# Nanobody substitutions against a DUF465 domain-containing protein

The site on this DUF465 domain-containing protein from Pseudomonadota poses a mixed chemical problem. Its helices expose nonpolar and aromatic side chains among arginines, histidines and a glutamate, while a strand near the C terminus offers backbone hydrogen bonds. A binder has to cover the nonpolar surface without stranding the polar groups beside it. All structures and binding outcomes here are computed rather than measured.

Target sequence: MSHTPFELSEEFPEYAPLIQKMNKGDAHFQRLTEAYHTLNRYVHRAESDIEPTSHQYLEEMKVRRSHLKDEILQMLKTGSEKPESDTPSSENPSIHSDF

Starting nanobody: QVQLVESGGGLVQPGGSLRLSCVASGFSRTIRSFSATGWFRQAPGKEREGLSRIGGGSSGSTSYSDSVKGRFTISRDNAKNTVYLQMNSLKPEDTAVYYCARSLWWLGNTVSWDYWGQGTQVTVSS

Predicted structure:
């Protein structure tokens, strides 16, 4: 199994226990981390020339990844200071579409 | 905390027009500006149908299902944190509950729709 760089546990080792807790208890946090990992895997594959893409599109994906990382960090900082999160606001599971 | 709210539904005669609005709250400013928005509808007894999408970021690309292409237009006003669906030439078969949804990522044509509004009713009847 190849190692994908920039995994969150490697980026934020001091938050590793909180990441695990929030992934189980906070649907928004879980969705942010899933989005981050999806974009990170895509960027890694594109930079390794496994799935070539335009330079402009790749750079846009890197910017989105960076924004997700910053948002995750902000939630980790806030979560280390706040009480436990309550139920997620969305009741629907994630739905993928092809259009 | 994260919330999407649709508005602008109602009763309209065939051939009429409506503009739906989708207002998002609870996202950071950065996430709001780059996240994708889609419009869906669901008529009683039918599966939810995707209608239109507008991508986030600088591109802001749009796509439409064949059932609404040429009649519906999606647009975005980032200053108001609002996405619109302009619906023209409405038909009775457009009667449904309309939902907006937001996605944190998309790759090519694949989009993960993680956040949903409560829906707004559109009824097209004479």
């Amino acid at each position: 199994m190849s190692h994908t760089p920039f995994e969150l546990s490697e980026e934020f080792p001091e938050y590793a226990p909180l990441i695990q807790k929030m992934n189980k208890g906070d649907a928004h946090f879980q969705r942010l981390t899933e989005a981050y990992h999806t974009l990170n895997r895509y960027v890694h594959r594109a930079e390794s020339d496994i799935e070539p893409t335009s330079h402009q599109y790749l750079e846009e994906m890197k910017v989105r990844r960076s924004h997700l990382k910053d948002e995750i960090l902000q939630m980790l900082k806030t979560g280390s200071e706040k009480p436990e999160s309550d139920t997620p606001s969305s009741e629907n599971p994630s739905i993928h579409s092809d259009f | 905390q994260v919330q999407l709210v649709e508005s602008g539904g109602g009763l309209v005669q065939p051939g009429g027009s409506l503009r739906l609005s989708c207002v998002a709250s609870g996202f950071s400013r950065t996430i709001r500006s780059f996240s994708a928005t889609g419009w869906f509808r669901q008529a009683p007894g039918k599966e939810r149908e995707g209608l239109s999408r507008i991508g986030g970021g600088s591109s802001g690309s749009t796509s439409y299902s064949d059932s609404v292409k040429g009649r519906f237009t999606i647009s975005r006003d980032n200053a108001k944190n609002t996405v619109y669906l302009q619906m023209n030439s409405l038909k009775p078969e457009d009667t449904a509950v309309y939902y907006c949804a937001r996605s944190l990522w998309w790759l090519g044509n694949t989009v993960s729709w993680d956040y949903w509004g409560q829906g707004t009713q559109v009824t097209v009847s004479s």

Numbering is sequential along each chain and follows no antibody scheme. At the start, the binder's CDR1 lies against target H28, R64, H67, L68 and E71. Its CDR3 covers the target helix from R31 to Y42 and pairs with the strand at I95 and S97. Each variant is built on the baseline, the best design so far, and every substitution is in the binder.

## W105S and Y115F

Judged against the baseline, the variant with W105S and Y115F has a looser predicted hold on the target. In CDR3, W105 packs against target A35, T38, L39 and H96, while binder Y115 hydrogen-bonds to target H28 and rests on R31. The variant gives up an indole and a phenolic hydroxyl, but it cannot be placed reliably, and the two effects cannot be separated.

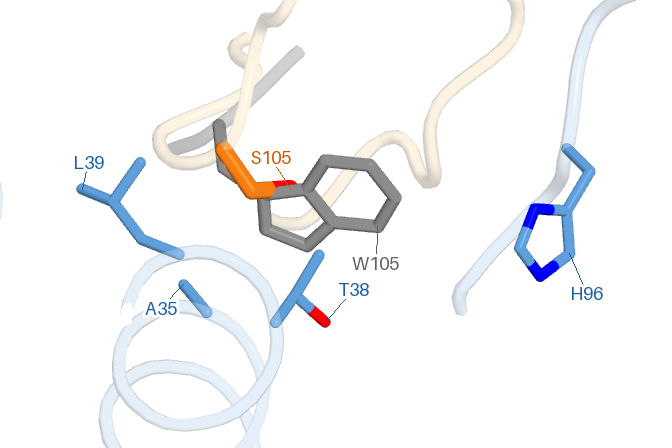
W105S, with the old side chain in gray, the new one in orange and target A35, T38, L39 and H96 in blue. The close-ups each come from a single predicted structure, whose polar contacts are dashed; a bond that most other predictions lack is treated as absent in the text.

## W105Y

W105Y leaves predicted affinity about level. Tyrosine keeps the contacts with target A35 and T38 but not those with L39 and H96. A smaller aromatic ring apparently does much of the indole's job, though the baseline keeps tryptophan.

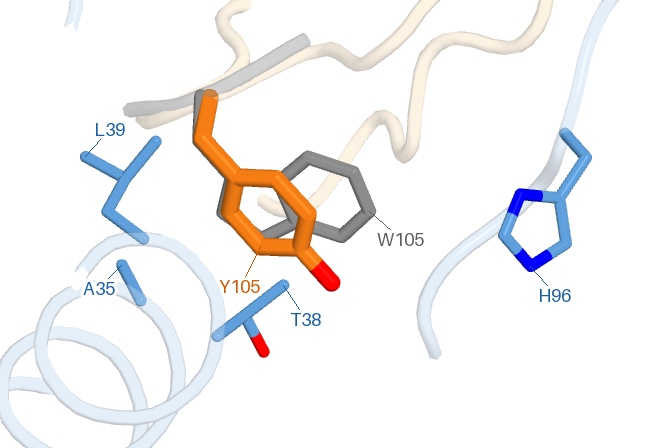
W105Y beside target A35, T38, L39 and H96.

## R53W and W106S

With R53W and W106S, the prediction comes out better than the baseline. In CDR2, R53 lies against target F99, whereas the new tryptophan finds no steady partner. In CDR3, W106 packs against target R64, whereas serine only grazes Y57, M61 and R64. These contacts do not explain the gain, and neither substitution can take the credit alone. Both are carried forward.

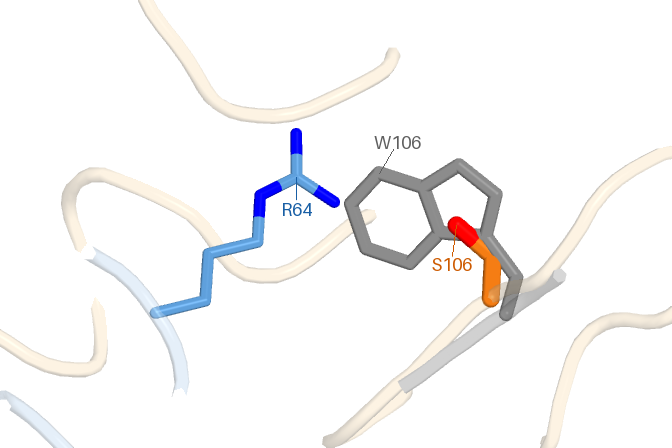
W106S beside target R64.

## W105L

The W105L variant's modelled hold is looser than the baseline's. Leucine meets the same target residues, A35, T38 and L39, but neighbouring binder L104 loses its contact with A35. A branched side chain may support this stretch of CDR3 less well than a flat ring.

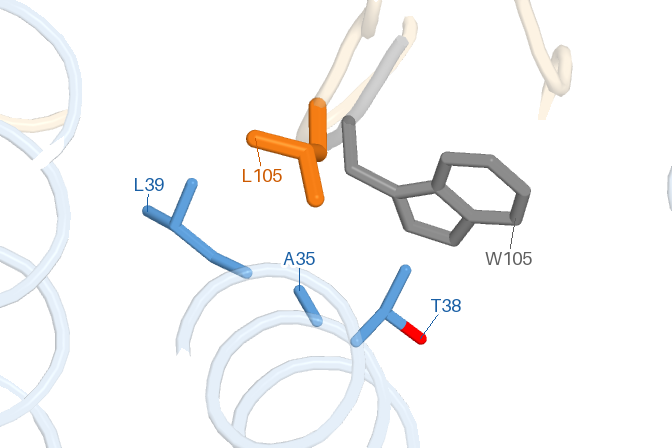
W105L against target A35, T38 and L39, with the old binder laid onto the new pose.

## I31L and W105Y

Combining I31L and W105Y gives a predicted loss of affinity. In the baseline, I31 of CDR1 touches target E71, and binder W105 covers target A35, T38 and L39. The variant's pose is too uncertain to compare. The earlier tolerance of W105Y casts suspicion on I31L, but the baseline has changed since then.

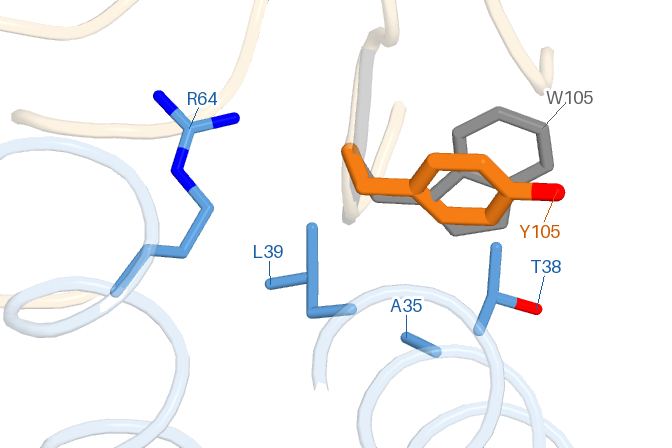
W105Y with target A35, T38, L39 and R64.

## F34Y

Set against the baseline, F34Y is computed to be worse. This CDR1 phenylalanine sits on target R64, H67 and L68. With tyrosine the pose shifts, the ring trades L68 for target V63, and binder S106 gains a hydrogen bond to R64. The added hydroxyl plausibly draws the ring away from a useful nonpolar contact.

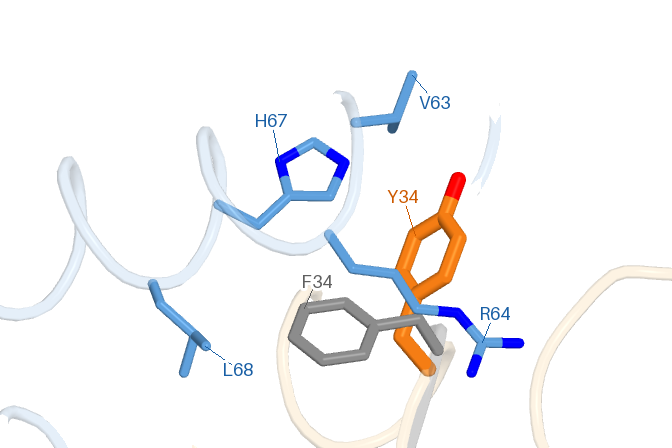
F34Y among target V63, R64, H67 and L68.

## S28R

Relative to the baseline, S28R loosens the predicted hold. The CDR1 serine hydrogen-bonds to target E71, whereas arginine lies against target Q74 in a shifted pose. One might expect a salt bridge to the glutamate, but arginine seems too long to make one from here.

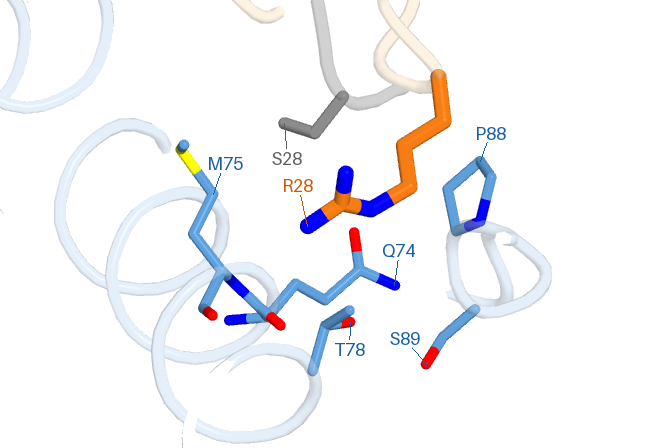
S28R near target Q74, M75 and T78, with the old binder laid onto the new pose.

## L107I

L107I brings a predicted gain in affinity. This CDR3 leucine contacts target L39, Y42 and M61, and isoleucine keeps only L39 and Y42. Branching nearer the backbone may fit this nonpolar patch better, although the contacts alone do not show why. L107I joins the baseline.

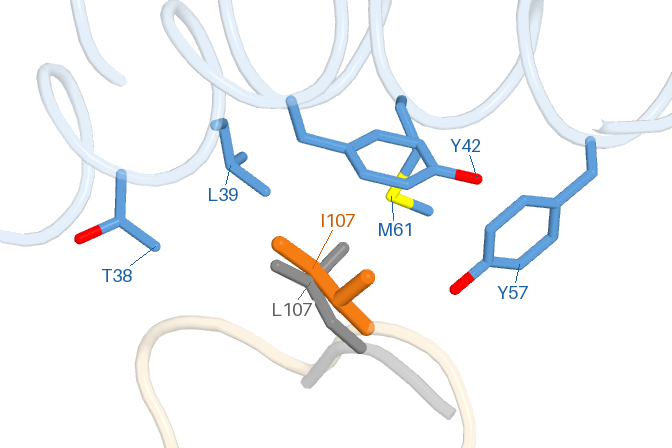
L107I among target T38, L39, Y42, Y57 and M61.

## I107Y

For I107Y, the prediction is far worse than the baseline. Tyrosine keeps target Y42, reaches Y57 and M61, and adds a backbone hydrogen bond with Y57, but it leaves L39. The pose shifts, and binder W105 also exchanges target L39 for Y42. The ring is probably too bulky, and its new contacts do not seem to repay the loss of L39.

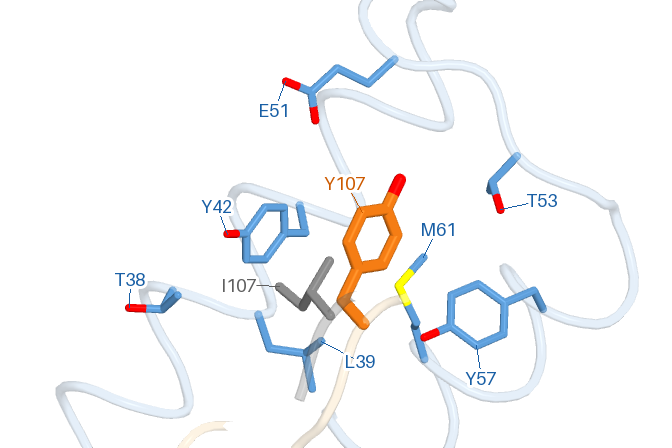
I107Y among target L39, Y42, Y57 and M61.

## W105I

Judged against the baseline, the W105I variant's predicted hold is far looser. Isoleucine retains target A35 and L39 but misses T38. As the pose moves, binder I31 loses target E71 and binder F34 loses target H67. The broad ring at 105 may therefore help to seat CDR1 as well.

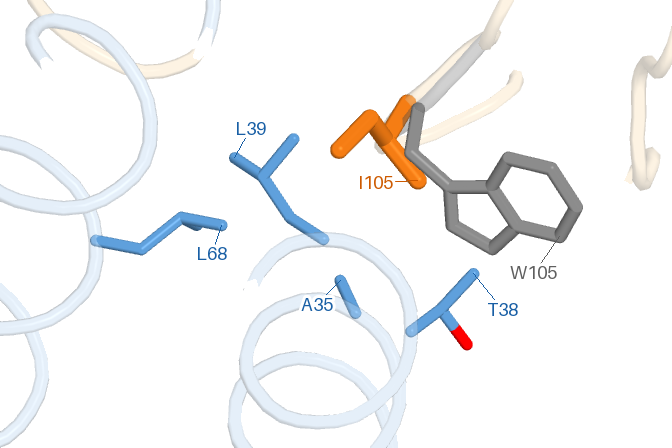
W105I with target A35, T38, L39 and L68.

## G26K and I31Y

Together, G26K and I31Y lower predicted affinity. In CDR1, G26 brushes target H28 and I31 contacts target E71, but neither replacement settles on the target. Binder S28, T30 and F34 lose target E71, H67 and R64 respectively, while binder S35 gains a hydrogen bond to R64. The loop appears broadly disturbed, and either substitution could be responsible.

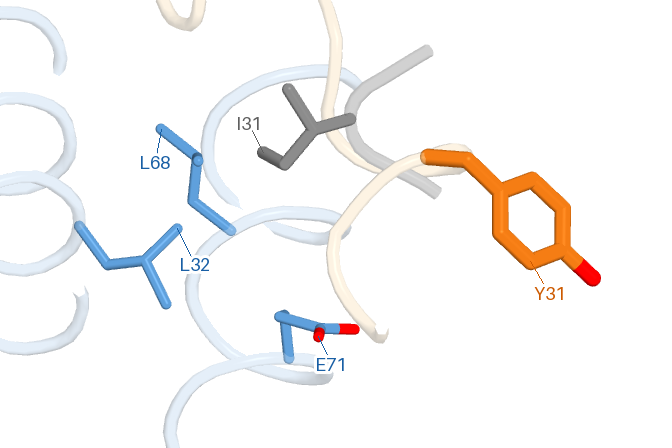
I31Y near target L32, L68 and E71.

## S28G and W105L

The pair S28G and W105L is computed to be far worse than the baseline. Glycine still hydrogen-bonds to target E71, now through the backbone, and leucine still meets target A35, T38 and L39. With the partners unchanged, the contacts do not account for so large a drop.

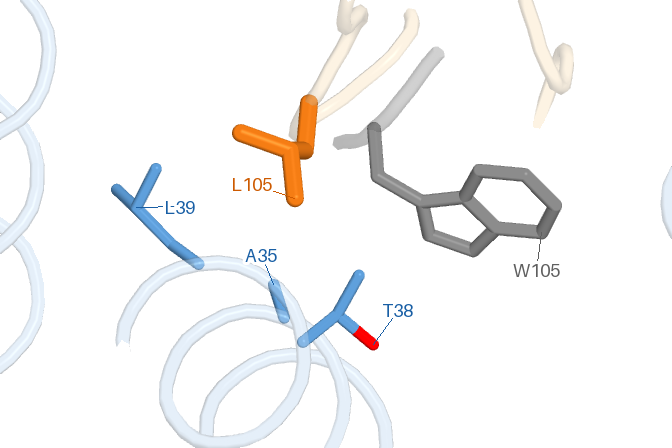
W105L in the double variant, beside target A35, T38 and L39, with the old binder laid onto the new pose.

## W105L with I107 in place

On the present baseline, W105L alone makes the modelled hold far looser. Leucine again touches target A35, T38 and L39, so reaching the same residues is evidently no substitute for the indole's broad face. This substitution could explain the preceding result without any contribution from S28G.

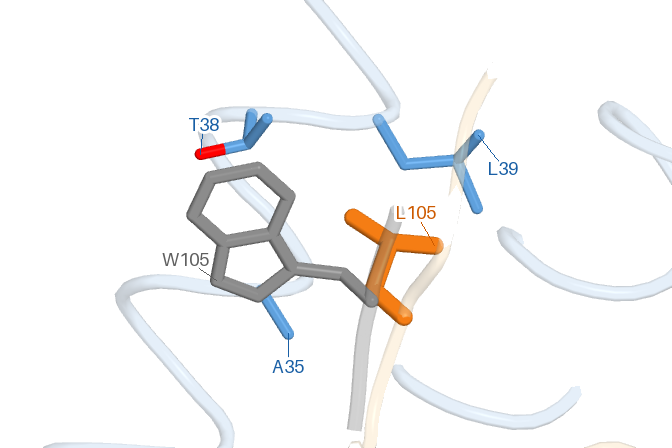
W105L beside target A35, T38 and L39, with the old binder superposed on the new pose.

## F27N

F27N gives a predicted affinity loss. The CDR1 phenylalanine rests on target H28, whereas asparagine makes no lasting contact. Binder V2, S28 and T30 lose target H28, E71 and H67 respectively. Instead, binder T30 hydrogen-bonds to H28, and binder R29 meets target E71 and Q74. The ring probably helps keep CDR1 in register.

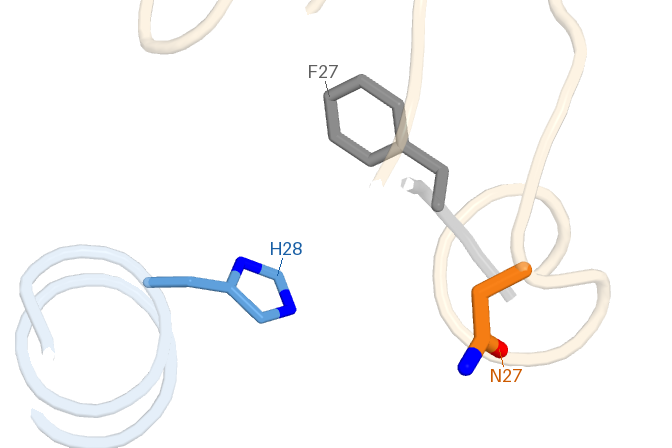
F27N beside target H28.

## F34D

Compared with the baseline, F34D comes out worse in the prediction. Aspartate keeps target R64 and H67 and even hydrogen-bonds to H67, but it loses L68. Tyrosine loses that contact too, which suggests that covering the leucine matters more than adding a polar bond.

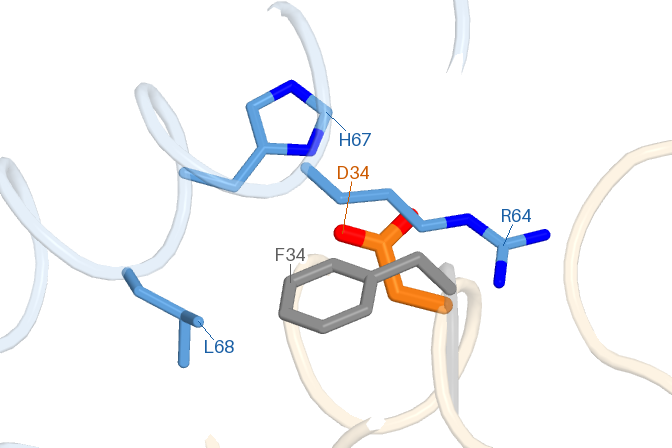
F34D against target R64, H67 and L68.

## Y115S

The Y115S variant's expected hold is far looser than the baseline's. Tyrosine hydrogen-bonds to target H28 and lies along R31, while the serine variant yields no dependable pose. Serine retains a hydroxyl but presumably lacks both the reach and the packing surface of the ring.

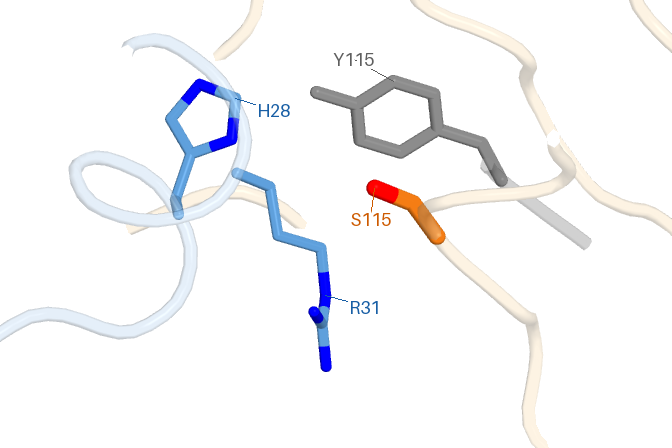
Y115S beside target H28 and R31.

## G108S

G108S causes a large predicted loss of affinity. Both residues make a backbone hydrogen bond with target Y57, yet the pose shifts with serine. That bond cannot explain the result, but this part of CDR3 may need glycine's small size or backbone freedom.

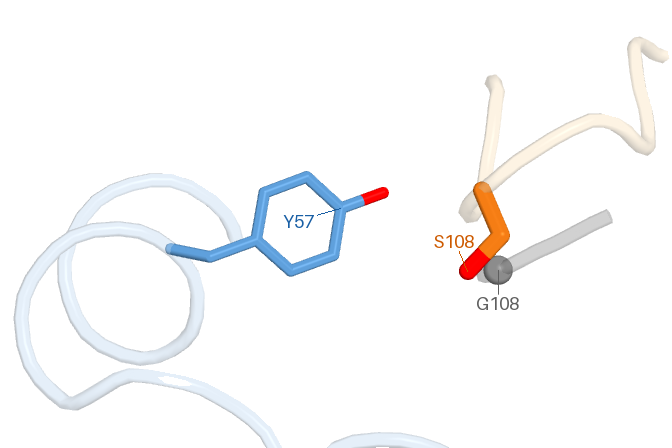
G108S beside target Y57.

## T30A

Against the baseline, T30A is computed to be better. Alanine keeps this CDR1 position on target H67, while binder framework residue V2 loses target H28. Threonine's hydroxyl and extra methyl appear dispensable, though the contacts give no clear reason for the gain. T30A is carried forward.

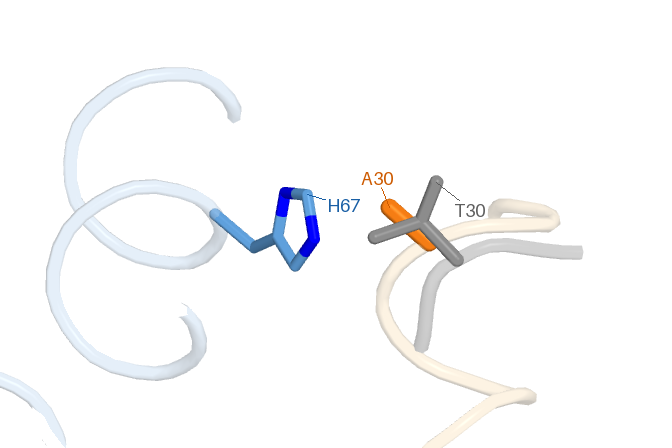
T30A beside target H67, with the old binder laid onto the new pose.

## S106L

Judged against the baseline, S106L loosens the predicted hold. Serine skims target L39, Y57, M61 and R64, and leucine only skims the last three. The pose shifts, and binder D114 loses its backbone hydrogen bond with target R31. The extra bulk seems to displace CDR3 without earning any close packing.

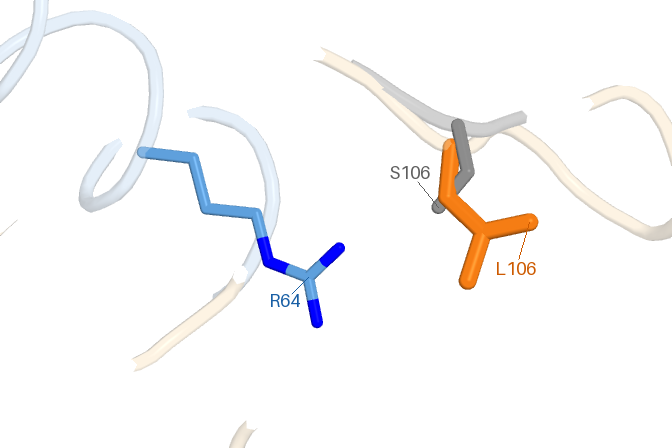
S106L beside target R64.

## R53W, W106S, L107I and T30A together

The best design of the series carries these four substitutions. It ranks far above the start in the predictions, and its interface is modelled with confidence.

Final sequence: QVQLVESGGGLVQPGGSLRLSCVASGFSRAIRSFSATGWFRQAPGKEREGLSWIGGGSSGSTSYSDSVKGRFTISRDNAKNTVYLQMNSLKPEDTAVYYCARSLWSIGNTVSWDYWGQGTQVTVSS

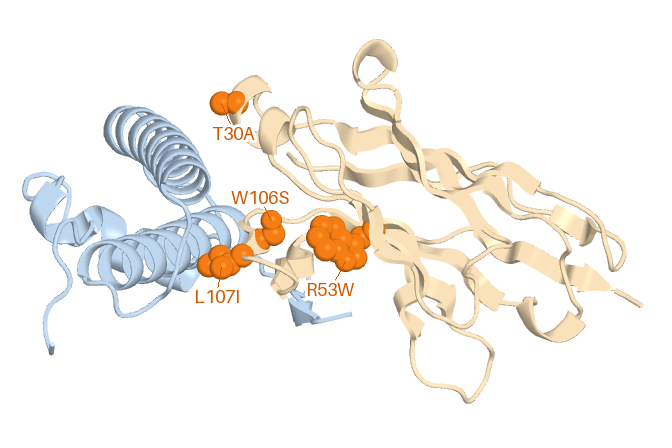
The final complex, with the target in pale blue, the binder in pale orange and the side chains changed by T30A, R53W, W106S and L107I as orange spheres.

## What this target wants from a binder

In CDR3, the predictions favor an aromatic ring at 105 over target A35, T38 and L39. Tryptophan serves well, tyrosine matches it in the starting background, and leucine and isoleucine fall short. They favor isoleucine at 107 against target L39 and Y42, glycine at 108 beside target Y57, and tyrosine at 115 across target H28 and R31. A small residue seems to suit 106, although serine's advantage over tryptophan is seen only alongside R53W.

In CDR1, they favor phenylalanine at 27 on target H28, serine at 28 bonded to target E71, alanine at 30 on target H67, and phenylalanine at 34 reaching target L68. Binder I31 also ends up on L68, but it is never varied alone.

The target strand is held by backbone pairing of binder V111 with target S97 and binder W113 with target I95. Nearby, binder T110 and D114 hydrogen-bond to target D98 and S94, and binder F40 and W53 meet target F99 in the final model. No variant isolates these positions, so their preferences remain open.

The predictions argue against added bulk at 106 to 108, loss of the rings at 27, 105 and 115, polar groups at 34, and a long arginine at 28. Several poorer variants gain a hydrogen bond, so a new polar contact is a weak reason to accept a substitution that disturbs the packing around it.